The target is a phosphoesterase from Euryarchaeota, and the sequence used here may represent a single domain of the protein.

Target sequence: MKIGLIADTHSNLPALKAVLDVIDVDQILCAGDIVGYYPYPKEVIETVKRHKIISIRGNHDVAVLTGDTSWFNPIAASAIEWTRDNISQSGMKFLEKLPAQLMFEDVTIVHGSPHDPNEYVYPTTSPAKLEKFLDQVSKKVLVLGHTHVQWSFELGGRKIINPGAVGQPRDGNPKAAYAIFDTKSEEFTMHRIEYDVEETASKTLEVGLPQHMARRLFFGL

The site is made mostly of loops and helical surface, mixing aromatic, aliphatic and charged side chains with exposed backbone. The binder is a helical minibinder of 66 residues.

Starting sequence: MKLTAEQLVKLIVEAHASGNEREAYLAAALYHAQRGENDAVGDEAEQRLEELADDPNSPMAKFRRR

Folding the sequences together gives this model.
């Protein structure tokens, strides 16, 4: 079966729609951070429900649920607070039901690392540490998000896949990121798709969210 | 290593113009390293990049087209 892998949609509806318009898979998995940052929390949650996307929660999703932004920089914190004021009651119930991690087919999906949803696992992480993460999961494929950087690591038949961010790329490429994993061939492909960055950036400013959040989208920063 | 806002903008613009994903990644990584300690420099670099993206003669103009 073909599995679509996404992460860090961050309430960026135009970006998520662009991915969904082109992705041709049997099931989509999301590595969390469905909300936070951008100004479409209701619409992104409804889209995730409608497309039957299976998701875990990320650190922004938890902060929206709890109201605790003490671990976040002021810009991210203000976006979480705005999200809490603009998410629907049904959206809050949806986030509340999300697991911290899950397994589906050959895939274990976590937000940060297998032990810590807040841990940043970059492509520069030592191979020994990456192997240790793979040893800590039972499935051949570990999917993670959180860094907003699209990358992979392979060790024998085992893989780590970060599909990158749909909603806020930070790897210098402004295009929305996703991956496709084929359970039959055990191969994966990395994808980038253009979306209407201007639409998201303009709405972000319109609702009074910080200018930095809008500007960064144009450069994948 | 510390970079000025102008140096960061040049690095980011050159990486985007090259179309080289690895160069774009390295430029972004350097930007994030500097921004963690130099937020004002990062804000200035982002503002300069936005101005270049609005310039129809800029190599960055393609990021504002449909």
């Amino acid at each position: 079966m073909k599995i679509g892998l996404i992460a860090d949609t961050h309430s960026n509806l135009p970006a998520l729609k662009a991915v969904l318009d082109v992705i041709d898979v049997d099931q989509i998995l999301c590595a969390g951070d469905i909300v936070g940052y951008y100004p479409y929390p209701k619409e992104v949650i409804e889209t995730v429900k409608r497309h039957k996307i299976i998701s875990i929660r990320g650190n922004h999703d938890v902060a929206v649920l709890t109201g605790d932004t003490s671990w976040f920089n002021p810009i991210a914190a203000s976006a979480i607070e705005w999200t809490r004021d603009n998410i629907s009651q049904s959206g809050m119930k949806f986030l509340e039901k999300l697991p911290a991690q899950l397994m589906f087919e050959d895939v274990t999906i976590v937000h940060g690392s297998p032990h810590d949803p807040n841990e940043y696992v970059y492509p520069t992480t030592s191979p020994a540490k990456l192997e240790k993460f793979l040893d800590q999961v039972s499935k051949k494929v570990l999917v993670l998000g959180h860094t907003h950087v699209q990358w992979s690591f392979e060790l024998g038949g085992r893989k780590i896949i970060n599909p990158g961010a749909v909603g806020q790329p930070r790897d210098g490429n402004p295009k929305a990121a996703y991956a496709i994993f084929d359970t039959k061939s055990e191969e994966f492909t990395m994808h980038r798709i253009e979306y209407d960055v201007e639409e998201t950036a303009s709405k972000t400013l319109e609702v009074g969210l910080p200018q930095h959040m809008a500007r960064r989208l144009f450069f994948g920063l | 290593m510390k970079l000025t806002a102008e140096q960061l903008v040049k690095l980011i613009v050159e990486a985007h113009a090259s179309g080289n994903e690895r160069e774009a990644y390295l430029a972004a990584a350097l930007y994030h390293a500097q921004r963690g300690e130099n937020d004002a420099v990062g804000d200035e670099a982002e503002q300069r990049l936005e101005e270049l993206a609005d310039d129809p003669n800029s190599p960055m103009a393609k990021f504002r087209r449909r």

All structures and outcomes here are computed, so each verdict reflects a predicted score for the interface and not a measurement of affinity.

Residues numbered up to 66 below belong to the binder, and those above 100 to the target. At the start, binder helix 1 sets I12 against target L221 and H16 against F219. Helix 2 lays A24, Y25, A28 and H32 along the target loop from R170 to G172. Helix 3 offers E46 to target H212, L49 to F219 and E50 to R215. Each design is made from the template, meaning the best design so far, and is compared with it.

## Design 1: E46D and L49I

The replacements E46D and L49I, both in helix 3, are expected to reduce affinity. In the template, E46 rests against target H212 and hydrogen-bonds to it, while L49 lies on F219. The variant cannot be placed reliably, so its contacts are unknown. A shorter acid and a beta-branched side chain may fit this face less well, but their effects cannot be separated. The starting sequence remains the template.

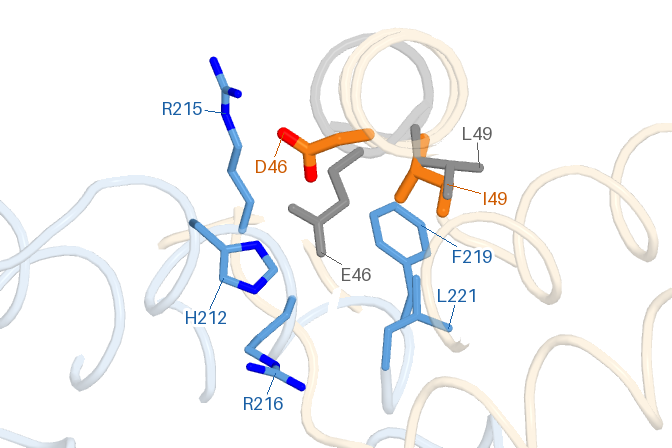
L49I and E46D are overlaid on the template pose near target H212, R215, R216, F219 and L221, with old side chains gray, new ones orange and target residues blue. The close-ups each come from a single predicted structure, whose polar contacts are dashed; the discussion ignores those that don't recur across predictions.

## Design 2: A24N and F63L

With A24N in helix 2 and F63L in the C-terminal loop, the design is superior by the score. N24 sits against target G172, as the alanine did. L63 keeps the phenylalanine's contact with P174 and also reaches F219, perhaps because a smaller, flexible side chain settles more easily beside that ring.

Elsewhere, binder E21 gains a hydrogen bond to N173, R65 forms a salt bridge with E194, and A53 meets F219, although H16 stops packing there. The benefit may be spread over these adjustments. Both replacements enter the template.

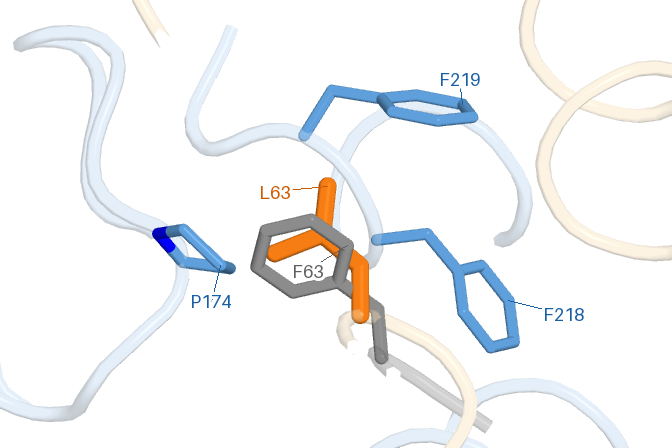
F63L is shown with target P174, F218 and F219.

## Design 3: N20D and A29V

Combining N20D in a loop with A29V in helix 2 is expected to enhance affinity. Position 20 has no lasting contact with the target as either residue. A29 also has none, but valine reaches target P123, a plausible hydrophobic gain.

The binder shifts as well. H16 returns to F219, H32 meets Y122, and Y25 hydrogen-bonds to the Q150 backbone while giving up P123 and a backbone hydrogen bond with D171. The bond from E21 to N173 also disappears. V29 is the more visible contributor, though an indirect effect of D20 is possible, and both are carried forward.

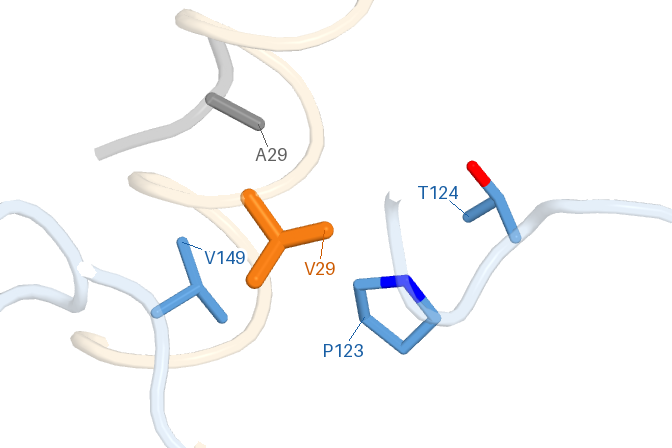
A29V is shown with target P123, T124 and V149.

## Design 4: D54E and R65E

The pair D54E and R65E is far inferior by the score. In the template, D54 in helix 3 forms a salt bridge with target R215, and R65 in the terminal loop now pairs with E198 and leans on F218. No dependable pose emerges for the variant. Reversing the charge at 65 would put an acid beside an acid, a likely penalty, and lengthening residue 54 could also disturb its ion pair. Neither replacement is kept.

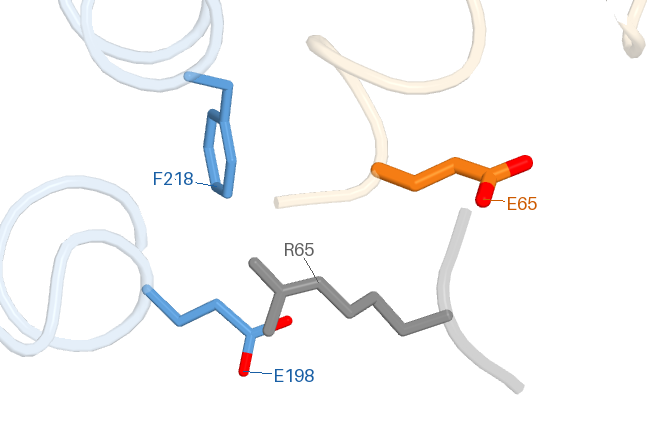
R65E is overlaid on the template pose beside target E198 and F218.

## Design 5: H32Q and D39E

H32Q in helix 2 and D39E in helix 3 leave predicted affinity essentially unchanged. Glutamine reproduces the histidine's packing against target Y122 and R170 and its backbone hydrogen bond with Y122, then adds a bond to the R170 backbone. Neither acid at 39 engages the target consistently. Binder R35 comes close to target R216, and repulsion between them may offset the added bond. Position 32 appears to accept either polar side chain, and the template stays as it is.

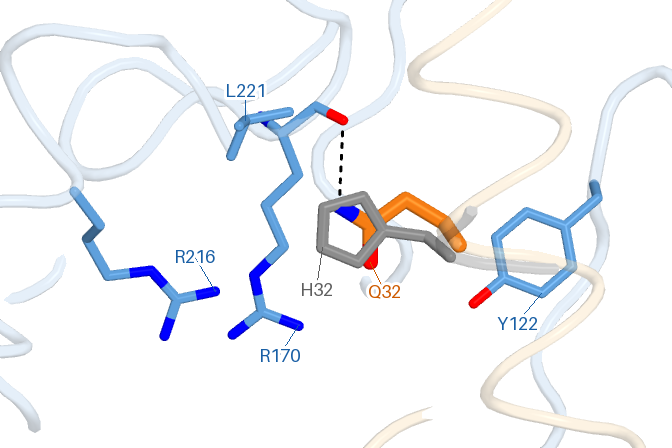
H32Q is shown with target Y122, R170, R216 and L221.

## Design 6: Y25E and L63Y

Y25E together with L63Y is expected to reduce affinity sharply. The template's Y25, in helix 2, covers target V149 and D171 and hydrogen-bonds to the Q150 backbone, while L63 lies against F218 and F219. The variant's placement is too uncertain to read contacts from. Glutamate at 25 removes a broad ring and would bring negative charge near D171, which probably hurts, and a bulky tyrosine at 63 may add to the cost. Both are dropped.

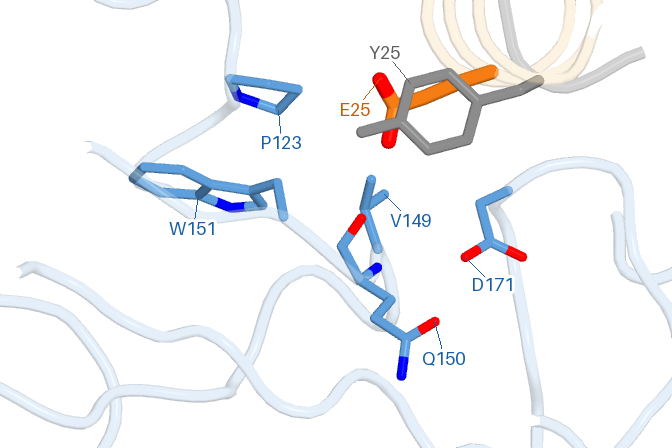
Y25E is shown with target P123, V149, Q150, W151 and D171.

## Design 7: A28L and V29I

Enlarging two neighbors in helix 2, through A28L and V29I, gives a design that is much inferior by the score. A28 sits directly against target D171 in the template, and V29 against P123. The enlarged helix finds no convincing position on the target. Where a methyl group already makes contact, leucine may have no room, although isoleucine at 29 could also crowd the interface. The template is unchanged.

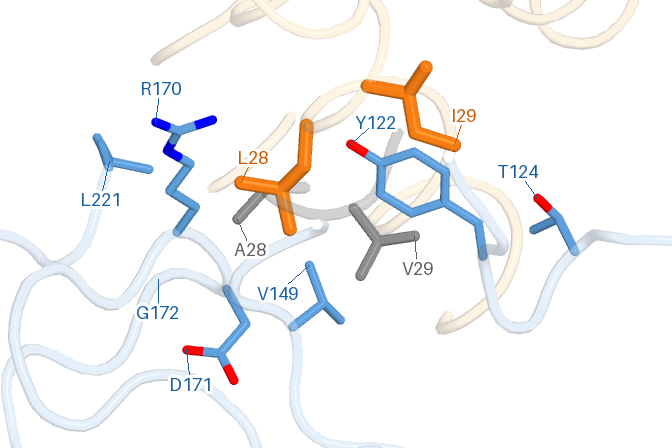
A28L and V29I are shown with target Y122, T124, V149, R170, D171, G172 and L221.

## Design 8: A28W and A33W

A28W and A33W, again in helix 2, are expected to reduce affinity greatly. The template's alanines touch target D171 and Y122, respectively, and with tryptophans in their place the complex is not modelled with confidence. Large rigid rings could hold the helix away from the loops it normally lies on, though this pair does not show which position matters more. Both alanines stay.

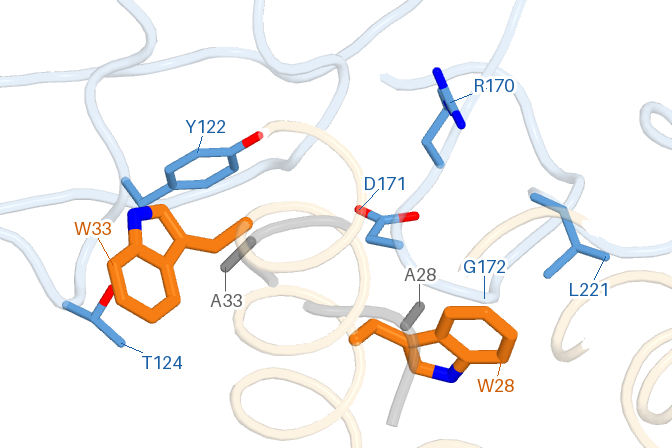
A28W and A33W are shown with target Y122, T124, R170, D171, G172 and L221.

## Design 9: V29L and E46D

By the score, V29L with E46D is markedly inferior. Leucine loses the valine's contact with target P123 and finds no stable substitute, whereas D46 preserves both the packing and the hydrogen bond with H212.

The binder moves. H32 and A33 no longer pack against Y122, and Y25 loses its bond to Q150. Instead, Y31 and H32 meet L221, and H32 bonds to the R170 backbone. The losses cluster in helix 2, suggesting that leucine is the wrong shape at 29, but E46D has now appeared in two inferior designs and may share the blame. Neither is retained.

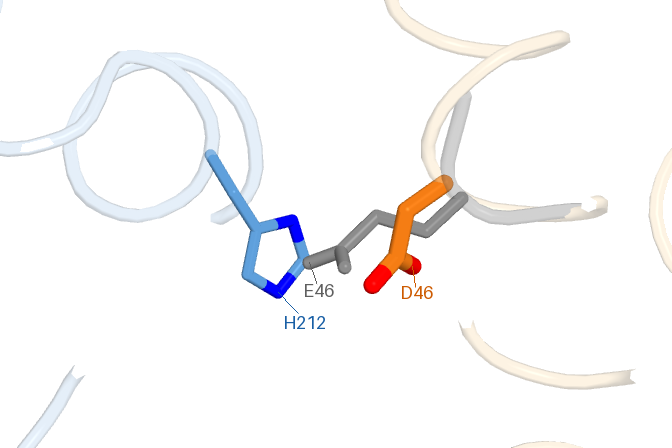
E46D is shown with target H212, with the template overlaid on the new pose.

## Design 10: E50K and M60I

The replacements E50K and M60I are expected to reduce affinity substantially. In the template, E50 in helix 3 hydrogen-bonds to target H212 and forms a salt bridge with R215, while M60 in the terminal loop rests on F219. The variant has no trustworthy pose. Lysine would turn attraction to R215 into repulsion, and isoleucine may lack methionine's reach toward F219. The template keeps E50 and M60.

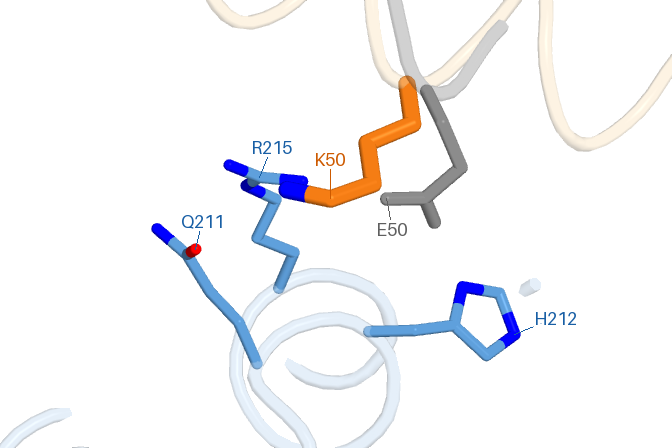
E50K is overlaid on the template pose near target Q211, H212 and R215.

## Design 11: G36N and D39E

G36N in helix 2, paired with D39E, is superior by the score. Glycine makes no persistent contact, but asparagine lies against target Y120 and Y122, extending the interface over their rings. Position 39 still has no regular partner. In the terminal loop, K62 picks up F218 and F219 as L63 leaves F219.

N36 is the likelier source of the gain, since D39E also appears in the neutral design 5, but neither is tested alone. Both join the template.

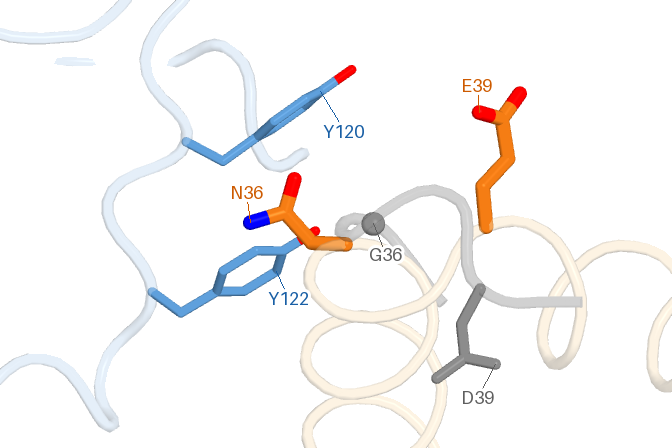
G36N and D39E are shown with target Y120 and Y122.

## Design 12: H16K and E50D

Making H16K in helix 1 and E50D in helix 3 is expected to reduce affinity by a wide margin. H16 packs against target F219, whereas lysine only grazes G172 and P174. D50 holds none of the glutamate's contacts with H212 and R215. The pose changes, separating binder N24 from G172, A33 from Y122 and A53 from R215.

Negative charge alone seems insufficient at 50, where glutamate's extra methylene may supply necessary reach. Losing the ring at 16 could matter too. Both replacements are discarded.

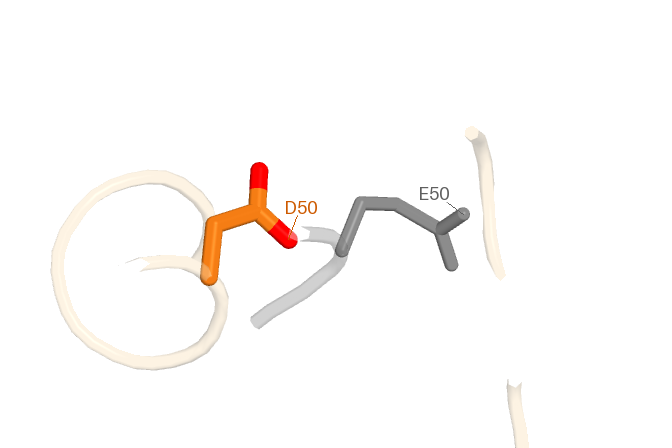
E50D is shown with the template overlaid on the new pose and no target residue near enough to draw.

## Design 13: A33E and L63V

A33E and L63V together are expected to enhance affinity. In helix 2, E33 keeps the alanine's contact with target Y122 and extends to T124, adding packing and a hydrogen bond. A flexible polar side chain may suit this spot better than the tryptophan of design 8. In the terminal loop, V63 touches only F218, where leucine also reached A214 and R215.

Binder N36 trades packing on Y122 for a hydrogen bond, E50 adds packing and a backbone hydrogen bond with R215, and K62 releases F218 and F219. The new polar contacts plausibly outweigh the lost loop packing. This design becomes the template.

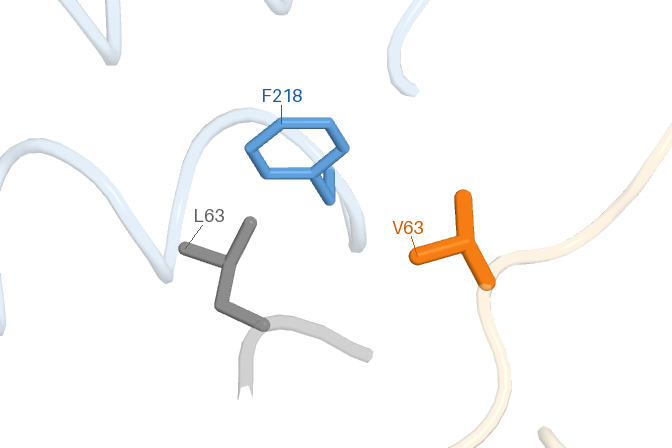
L63V is shown with target F218, with the previous template overlaid on the new pose.

## Design 14: I12Y and A28M

With I12Y in helix 1 and A28M in helix 2, the design is far inferior by the score. Y12 retains the isoleucine's contact with target L221, and M28 keeps D171 while also reaching L221. Binder H16 meets L221 too, and H32 gains a backbone hydrogen bond with Y122.

However, E46 loses both its hydrogen bond and its packing with H212, and E33 no longer packs against T124. Extra bulk around L221 may pry other parts of the interface loose, consistent with the earlier enlargements of A28. Neither replacement is adopted.

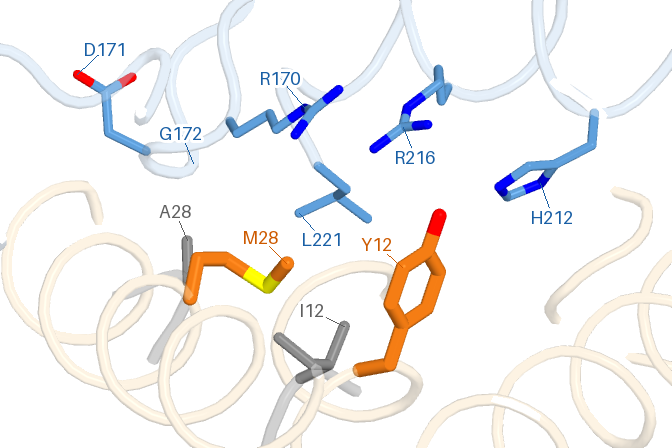
A28M and I12Y are shown with target R170, D171, G172, H212, R216 and L221.

## Design 15: E50Y and R64M

E50Y with R64M is expected to reduce affinity. Tyrosine still lies against target H212 and R215 but lacks the glutamate's hydrogen bonds and salt bridge. In the terminal loop, M64 packs against F218 and F219, where arginine only brushed F219, and binder A53 moves from R215 to F219. The added hydrophobic contact apparently fails to repay the polar interactions lost at 50. The template stands.

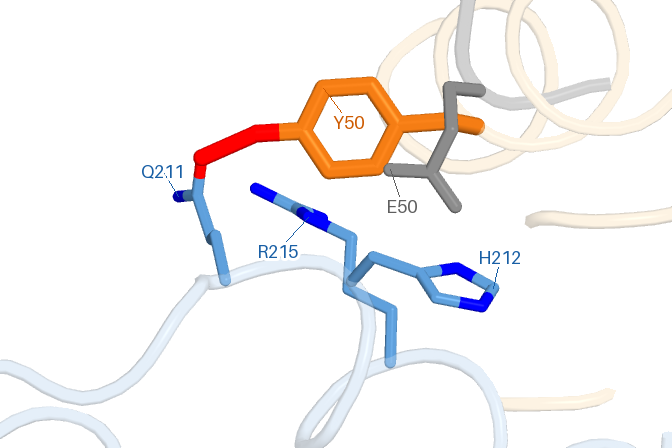
E50Y is shown with target Q211, H212 and R215.

## The best design and what the target favors

Design 13 is the best overall. It is far superior to the start by the score, and its interface is predicted with confidence. It carries N20D, A24N, A29V, A33E, G36N, D39E and F63V.

Final sequence: MKLTAEQLVKLIVEAHASGDERENYLAAVLYHEQRNENEAVGDEAEQRLEELADDPNSPMAKVRRR

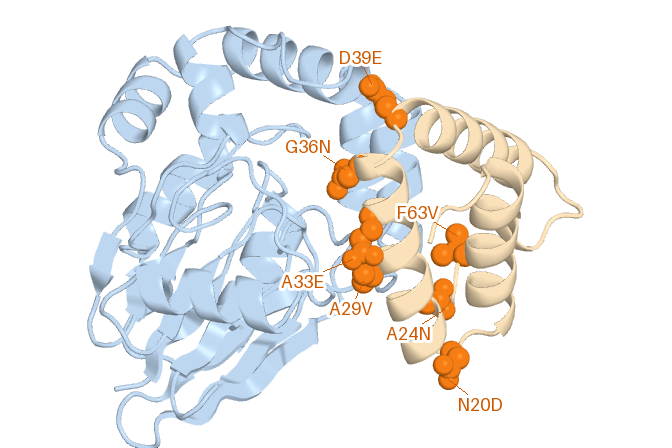
The whole final complex is shown with the target pale blue, the binder pale orange and side chains that differ from the start as orange spheres.

Because replacements come in pairs, preferences at single positions are inferences. The predictions favor a helix 2 that lies close to the target loops, with tyrosine at 25 over V149 and D171, a small alanine at 28, and valine at 29 against P123 and V149. Polar side chains suit the stretch from target Y120 to T124: histidine or glutamine at 32, glutamate at 33 and asparagine at 36.

In helix 3, they favor acids of suitable length facing target H212 and R215, namely glutamate at 46 and 50 and aspartate at 54. Binder I12, H16, M60 and a modest aliphatic residue at 63 cover the hydrophobic patch of L221, F219 and F218.

The predictions disfavor bulk at 28, side chains larger than valine at 29, and shortening, neutralizing or reversing the acid at 50. They also argue against acids at 25 and 65, near target D171 and E198. Added packing tends to be favored when it extends the interface and leaves the polar contacts with H212 and R215 intact.